User: These are the two sequences I'm working from.
Target, a tail assembly chaperone: MSSKSIEDRKAALFARTSTPVLLQSAATLEALSSPTADQRMVRAWTFDEIERRVGKITLDEEPEFERVYDETDSYLAALVALRPQLAK
Starting nanobody: QVQLQESGGGLVQAGGSLRLSCAASGSTVVIFTMDWDRQAPGKQRELVATINRNGKTKYADSVKGRFTISRDNAKNTVYLQMNSLKPEDTAVYYCNARAFTVYYGAGYYWGQGTQVTVSS

The predicted pose of the binder on its target:
Amino acid sequence: MSSKSIEDRKAALFARTSTPVLLQSAATLEALSSPTADQRMVRAWTFDEIERRVGKITLDEEPEFERVYDETDSYLAALVALRPQLAK
Amino acid sequence: QVQLQESGGGLVQAGGSLRLSCAASGSTVVIFTMDWDRQAPGKQRELVATINRNGKTKYADSVKGRFTISRDNAKNTVYLQMNSLKPEDTAVYYCNARAFTVYYGAGYYWGQGTQVTVSS
């Protein structure tokens, strides 16, 4: 099994999950006060998939992402600020 | 691609001190958060300390008052000062980061680990 096949399987796993459901999962995982290593990994994968769907933060966008992140201490809040289609 | 390199591990007697470093290199632009984890043989990996861009920190109860995490933004480096070391602190220590890079955007990166051994 190639490494490309593993990445394809990760993408397929999320393909049946709507973006609103992914956002709910990301919010829950980010709010955990003492996340396990596995929970931190799943949180990272969930953010990666959301960004894949809505577009990764670009170099030009990075300063505003940082500003919102610094104000909110939340990766999800910063992502939603730069990808307003995620807010509903 | 971001490379995280831990250093500063080693053998130390109980009561001693070590300072671990985690240097981010390659195309790293910004580190959003950086964590120090540890894993002892036969045990689950646990979070030891975390620091965000704003300098806000959190610590595991088992290390509070003994360990201090800090960052040097000019060097893209995060440190873990470990004082009053105990044999139960013996583990491989890993740094992890959520970081933005010039060529690949945001991602999650793990270091290779550095061994800390505390003898009685």
Where does the nanobody sit on the target, and what holds it there?

Reply: Tail assembly chaperones help phages build their tails. The modelled site is mostly helical and mixes two characters. Ile57, Leu59, Phe65, Tyr69 and Tyr75 offer greasy or aromatic surface, while Asp48, Glu51, Glu62, Glu66, Asp70 and Asp73 supply negative charge. Arg40 is a positive spot among them. On the binder, Phe32 in CDR1 and Phe100 in CDR3 cover greasy surface, Arg53 in CDR2 and Arg98 in CDR3 pair with acids, and Asp35 and Asp37 pair with the target's Arg40. Numbering simply runs along each chain. No measurement backs any of this: the structures and the binding outcomes are all computed.

User: Start with CDR1. Could phenylalanine 32 to isoleucine cost the binder some of its grip on the target?

Reply: Yes, the grip is predicted to loosen, so the baseline stays as it is. Phe32 rests against the target's Phe65, Tyr69 and Tyr75. The model doesn't place Ile32 reliably, so its new contacts are unknown. A likely reason is the loss of the aromatic ring among three aromatic neighbours.

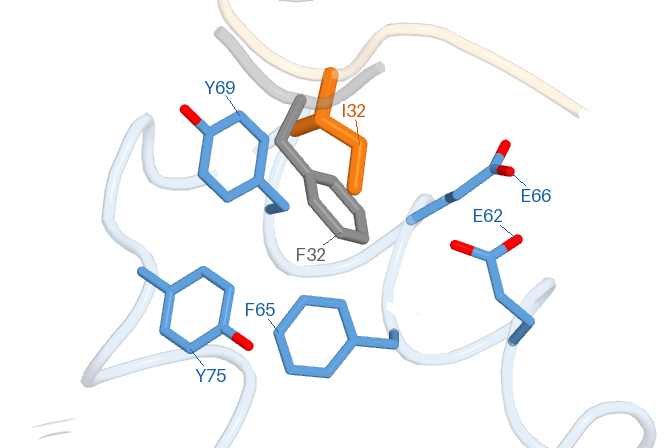
Close-up of phenylalanine 32 to isoleucine, laid onto the earlier design's pose, with the old side chain gray, the new one orange and target residues including Phe65, Tyr69 and Tyr75 blue. Each close-up shows one of several predicted models, with close polar atoms joined by dashes; only those that persist from model to model count as bonds in the text.

User: Characterise the binding outcome of arginine 53 to valine, in CDR2.

Reply: Impaired binding, by prediction; the baseline is unchanged. Arg53 forms salt bridges with the target's Glu66 and Asp70 and also lies against Glu66. Val53 has no dependable modelled position, but it carries no charge, so it can't replace those salt bridges. That probably explains the loss.

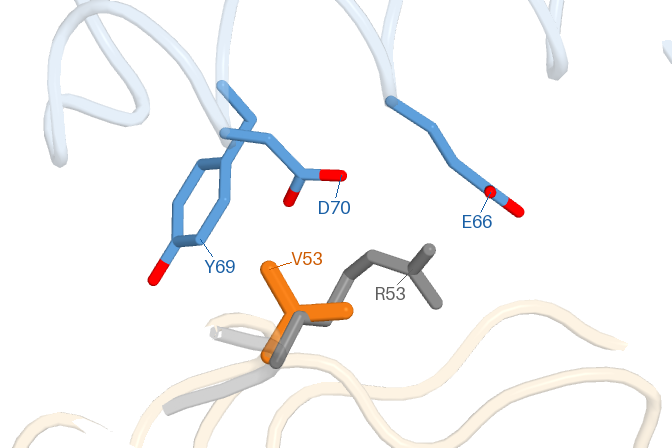
Close-up of arginine 53 to valine, laid onto the earlier design's pose, near target residues Glu66, Tyr69 and Asp70.

User: Comment on whether asparagine 52 to aspartate, also in CDR2, favours or disfavours binding to the target.

Reply: It does neither, according to the prediction, and the baseline stands. Asn52 has only marginal contact with the target's Tyr69 and Asp73, and Asp52 has no lasting contact. Elsewhere, the binder's Arg98 trades a hydrogen bond with Tyr75 for one with the backbone of Ala44. Asn52 seems to contribute little in this design, so there is little to lose.

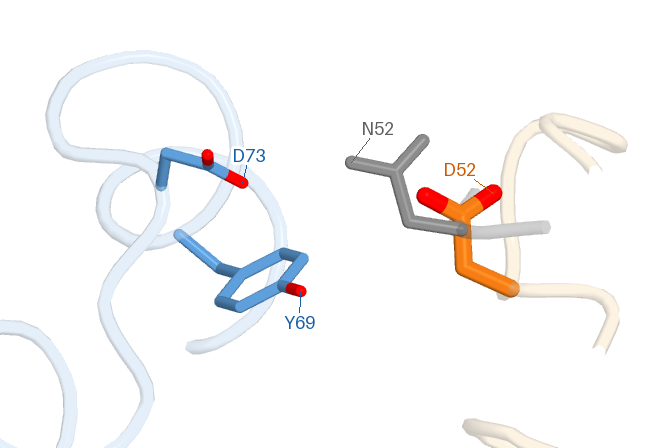
Close-up of asparagine 52 to aspartate, with target residues Tyr69 and Asp73.

User: Would you keep the valine 30 to isoleucine variant in CDR1 or drop it?

Reply: Drop it; binding is predicted to suffer. Val30 touches the target's Glu66, and Ile30 touches both Glu62 and Glu66. The extra contact doesn't explain a worse result. Perhaps the larger side chain fits less comfortably, but the contacts alone don't show that.

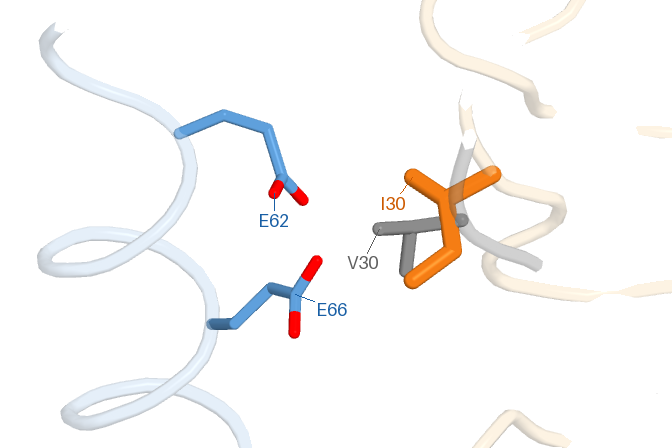
Close-up of valine 30 to isoleucine, with target residues Glu62 and Glu66.

User: Could valine 30 to leucine cost the binder some of its grip on the target?

Reply: Yes, the model expects a weaker grip, and the baseline keeps Val30. Leu30 leaves Glu66 and lies against Glu62 instead. Like isoleucine, leucine is bulkier than valine, so a size limit here is plausible, though unproven.

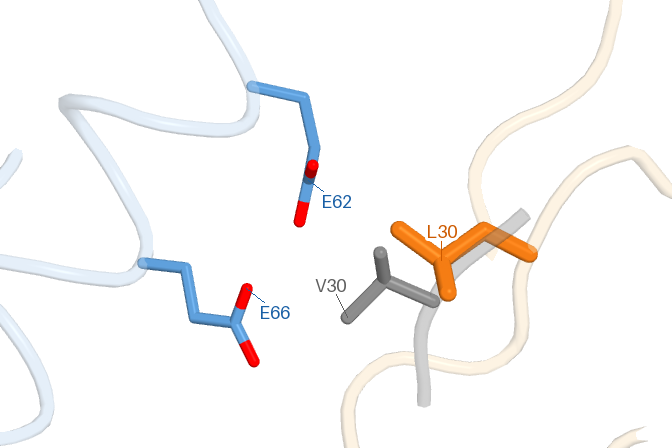
Close-up of valine 30 to leucine, with target residues Glu62 and Glu66.

User: Back to position 32. Characterise the binding outcome of phenylalanine 32 to glutamate.

Reply: Impaired binding is predicted, so Phe32 remains in the baseline. It gives up an aromatic side chain that touches Phe65, Tyr69 and Tyr75, and the model finds no trustworthy placement for Glu32. A negative charge is probably unwelcome here, with the target's Glu62 and Glu66 close by.

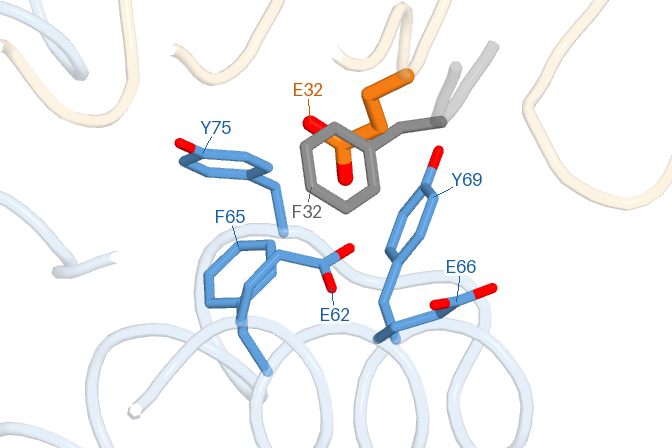
Close-up of phenylalanine 32 to glutamate, with target residues including Glu62, Phe65, Glu66, Tyr69 and Tyr75.

User: Comment on whether phenylalanine 32 to valine favours or disfavours binding to the target.

Reply: It disfavours binding, the model predicts, and the baseline is kept. Val32 is greasy but small and has no ring, and its position is uncertain. As with isoleucine, being greasy doesn't appear to be enough beside Phe65, Tyr69 and Tyr75.

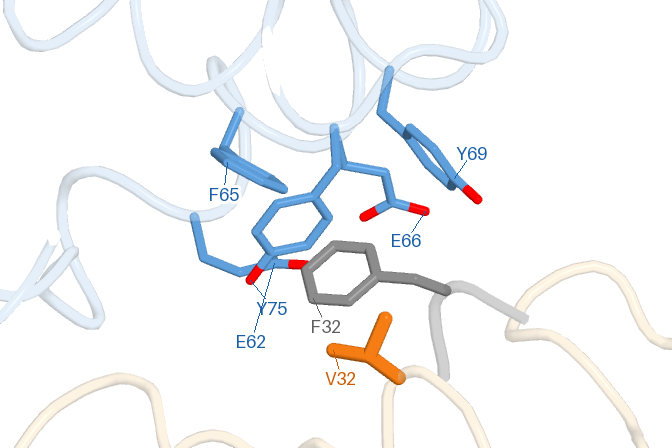
Close-up of phenylalanine 32 to valine, with target residues including Phe65, Tyr69 and Tyr75.

User: Now CDR3. Would you keep the alanine 106 to phenylalanine variant or drop it?

Reply: Keep it; binding is predicted to improve, and Phe106 joins the baseline. Ala106 makes only slight contact with the target's Asp48, Glu51, Lys56 and Tyr75. Phe106 reaches Ile57, Phe65 and Tyr75. The gain likely comes from covering greasy, aromatic surface that alanine is too small to use.

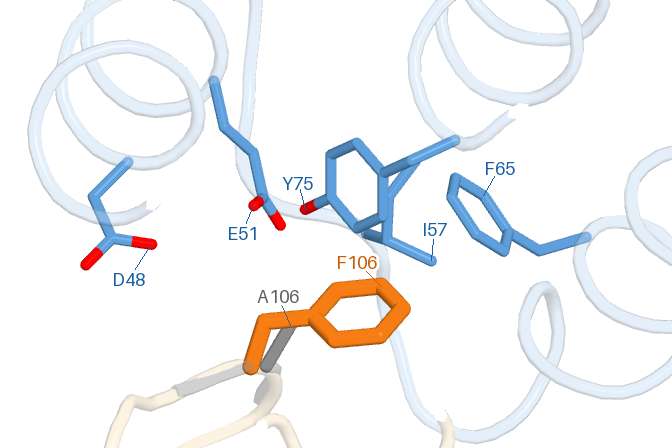
Close-up of alanine 106 to phenylalanine, with target residues including Ile57, Phe65 and Tyr75.

User: With that new baseline, could phenylalanine 100 to arginine, elsewhere in CDR3, cost the binder some of its grip on the target?

Reply: Yes, and the predicted loss is large, so Phe100 stays. Phe100 covers the target's Ile57, Thr58, Leu59 and Glu62. Arg100 gains a salt bridge with Glu62 but keeps contact with that residue alone. One new charge pair apparently doesn't repay the lost greasy contact.

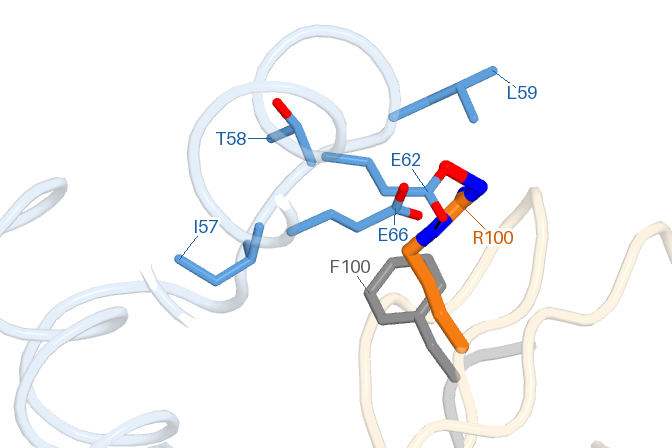
Close-up of phenylalanine 100 to arginine, with target residues including Ile57, Thr58, Leu59 and Glu62.

User: Characterise the binding outcome of tyrosine 108 to aspartate, in CDR3.

Reply: Unchanged binding, by prediction, and the baseline keeps Tyr108. The tyrosine lies against the target's Arg40, Met41 and Ala44, whereas Asp108 touches only Ala44. Tyrosine's wider contact here seems to be worth little, although the contacts don't say why.

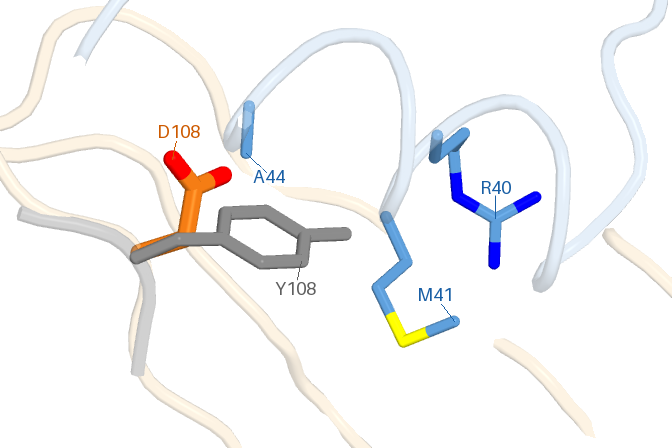
Close-up of tyrosine 108 to aspartate, with target residues Arg40, Met41 and Ala44.

User: Comment on whether lysine 56 to histidine, in the binder's CDR2, favours or disfavours binding to the target.

Reply: Neither; predicted binding is about the same, and the baseline isn't altered. The binder's Lys56 forms a salt bridge with the target's Asp73 and lies against it. His56 forms a hydrogen bond with the same aspartate. Keeping a polar link to Asp73 may be why little changes.

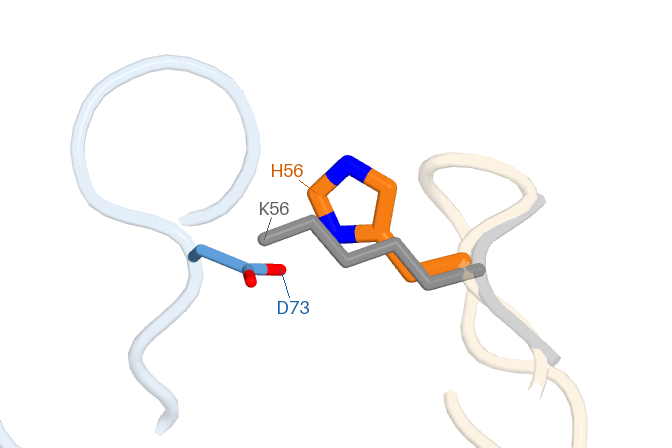
Close-up of lysine 56 to histidine on the binder, with target residue Asp73.

User: Would you keep the phenylalanine 106 to isoleucine variant or drop it?

Reply: Drop it; binding is predicted to suffer badly. Ile106 still touches Ile57, Phe65 and Tyr75, so the local contacts don't account for the drop. Away from the mutation, the binder's Lys56 loses its salt bridge with Asp73, and Arg98 loses its own with Asp48. Those losses may contribute, as may the missing aromatic ring.

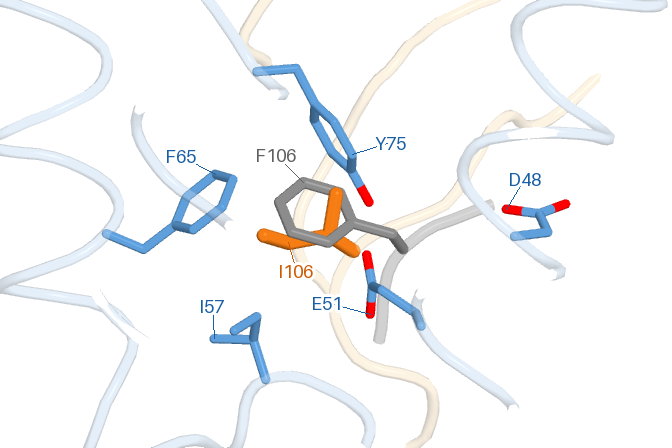
Close-up of phenylalanine 106 to isoleucine, with target residues including Ile57, Phe65 and Tyr75.

User: Could phenylalanine 100 to histidine cost the binder some of its grip on the target?

Reply: Yes, a looser grip is predicted, and the baseline still has Phe100. His100 gains hydrogen bonds with the target's Glu51 and Glu62 and still touches Ile57 and Glu62, but it loses Thr58 and Leu59. Histidine keeps a ring but is more polar, which probably suits this greasy patch less well.

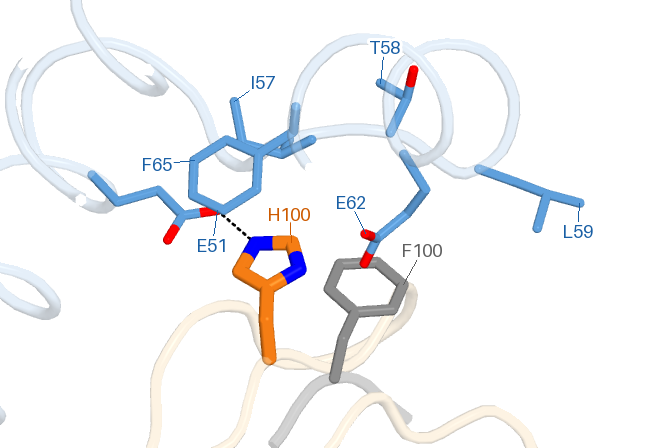
Close-up of phenylalanine 100 to histidine, with target residues including Glu51, Ile57, Thr58, Leu59 and Glu62.

User: Characterise the binding outcome of phenylalanine 32 to tyrosine.

Reply: Improved binding, by prediction, so Tyr32 enters the baseline alongside Phe106. Tyr32 keeps Phe32's contacts with the target's Phe65, Glu66 and Tyr69, and adds hydrogen bonds with Glu62 and the backbone of Glu66. An aromatic ring that also carries a polar hydroxyl seems to suit this mixed surface.

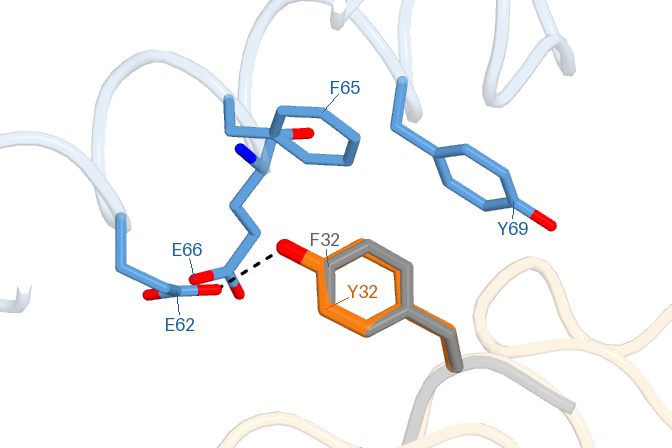
Close-up of phenylalanine 32 to tyrosine, with target residues Glu62, Phe65, Glu66 and Tyr69.

User: Comment on whether lysine 58 to asparagine, in CDR2, favours or disfavours binding to the target.

Reply: It does neither in the prediction, and Lys58 stays in the baseline. Both side chains hydrogen-bond to the backbone of the target's Ser33, and Asn58 adds a hydrogen bond with Ser34. The shared bond may explain the similar result; the extra one brings no visible benefit.

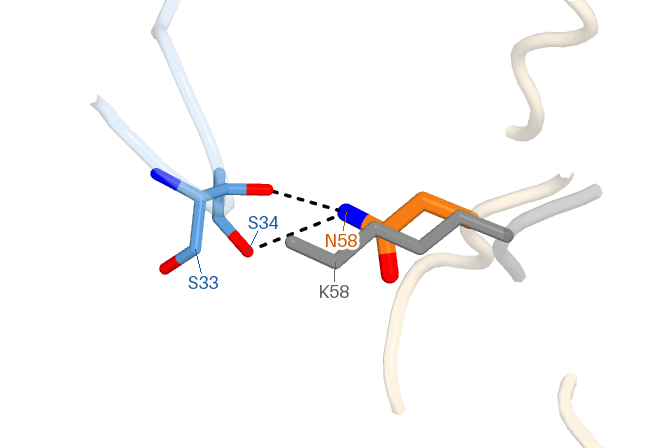
Close-up of lysine 58 to asparagine, with target residues Ser33 and Ser34.

User: Would you keep the tyrosine 32 to histidine variant or drop it?

Reply: Drop it; predicted binding gets worse. His32 hydrogen-bonds with Glu66 and touches Tyr69 and Tyr75, but it loses Phe65 and the hydrogen bond with Glu62. Arg98 gains a salt bridge with Glu51, which evidently doesn't compensate. Histidine's smaller, more polar ring probably covers this surface less well.

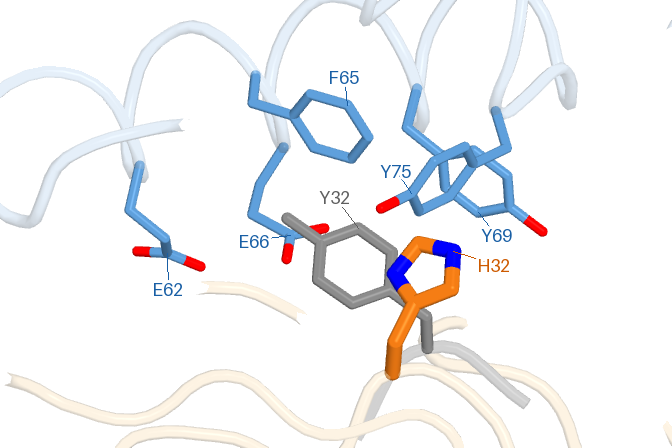
Close-up of tyrosine 32 to histidine, with target residues including Glu62, Phe65, Glu66, Tyr69 and Tyr75.

User: Could threonine 101 to serine, in CDR3, cost the binder some of its grip on the target?

Reply: No, the grip is predicted to stay about as before, and the baseline keeps Thr101. Neither side chain has a lasting contact with the target. Arg98 does lose its contact with Ala44, with no clear effect. A small change away from the target would be expected to matter little.

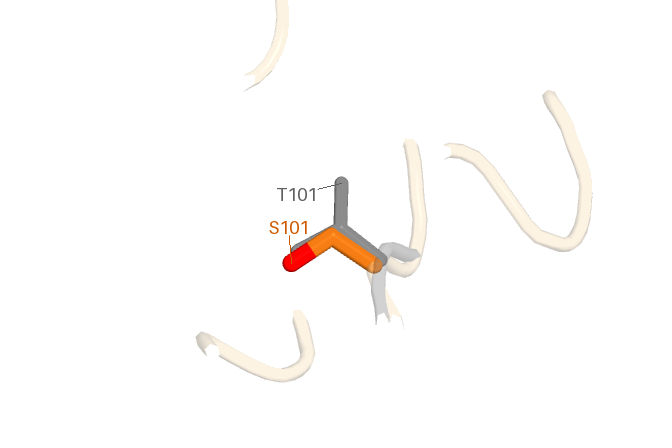
Close-up of threonine 101 to serine, with no target residue close enough to be drawn.

User: Characterise the binding outcome of arginine 53 to tryptophan.

Reply: Impaired binding, the model predicts, so Arg53 is retained. Trp53 still touches all three of Arg53's neighbours, Glu66, Tyr69 and Asp70, but the salt bridges with Glu66 and Asp70 are gone. With that contact preserved, the missing positive charge is the likeliest reason, though a few contacts elsewhere are lost too.

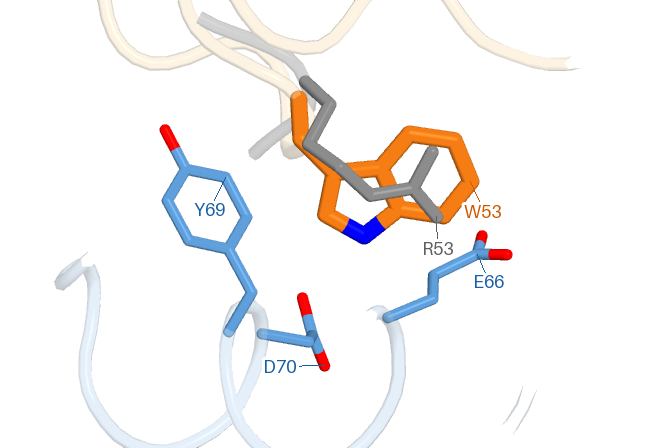
Close-up of arginine 53 to tryptophan, with target residues Glu66, Tyr69 and Asp70.

User: Comment on whether asparagine 54 to serine, in CDR2, favours or disfavours binding to the target.

Reply: It does neither, by prediction, and the baseline is unchanged. Asn54 hydrogen-bonds with the target's Asp73, while Ser54 has no stable contact. That bond seems dispensable, perhaps because the binder's Lys56 also engages Asp73.

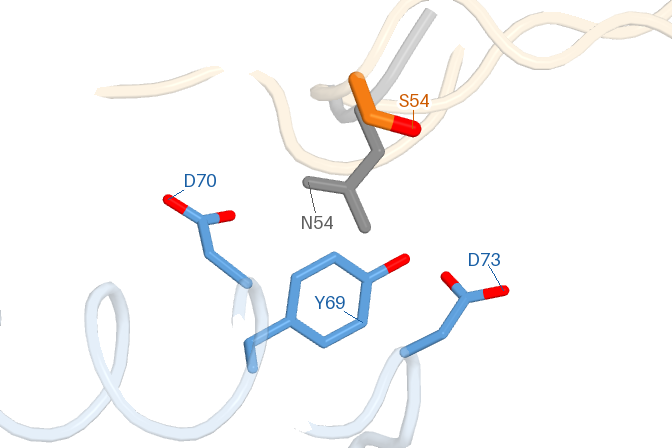
Close-up of asparagine 54 to serine, with target residues Tyr69, Asp70 and Asp73.

User: Which design comes out best, and how does it differ from the start?

Reply: The best is the baseline carrying two mutations, alanine 106 to phenylalanine and phenylalanine 32 to tyrosine. It is predicted to bind far better than the start, with moderate confidence in the modelled interface.
Final nanobody: QVQLQESGGGLVQAGGSLRLSCAASGSTVVIYTMDWDRQAPGKQRELVATINRNGKTKYADSVKGRFTISRDNAKNTVYLQMNSLKPEDTAVYYCNARAFTVYYGFGYYWGQGTQVTVSS

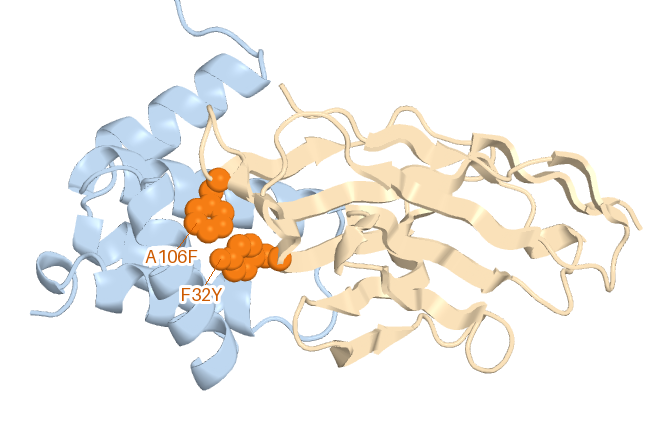
The whole final complex, with the target pale blue, the binder pale orange and the side chains that differ from the start shown as orange spheres.

User: What does this target want from a binder?

Reply: The predictions favour large aromatic side chains over the greasy surface, and positive charge facing the acids. Position 32 does best with tyrosine, which combines a ring with hydrogen bonding; isoleucine, valine, glutamate and histidine all fall short. Position 100 wants phenylalanine against Ile57, Thr58 and Leu59, and polar replacements should be avoided even when they find a glutamate to bond with. Position 106 also favours phenylalanine: alanine is weaker and isoleucine much weaker, although the isoleucine result comes with salt bridges lost elsewhere.

Position 53 needs arginine for Glu66 and Asp70, since neither valine nor tryptophan replaces its charge. Valine is the safest choice at position 30, for reasons the contacts leave open. Positions 52, 54, 56, 58, 101 and 108 tolerated the single mutation tried at each, which doesn't mean they would accept anything. The binder's Arg98, Asp35 and Asp37 make plausible salt bridges, but none was mutated, so their importance remains an inference.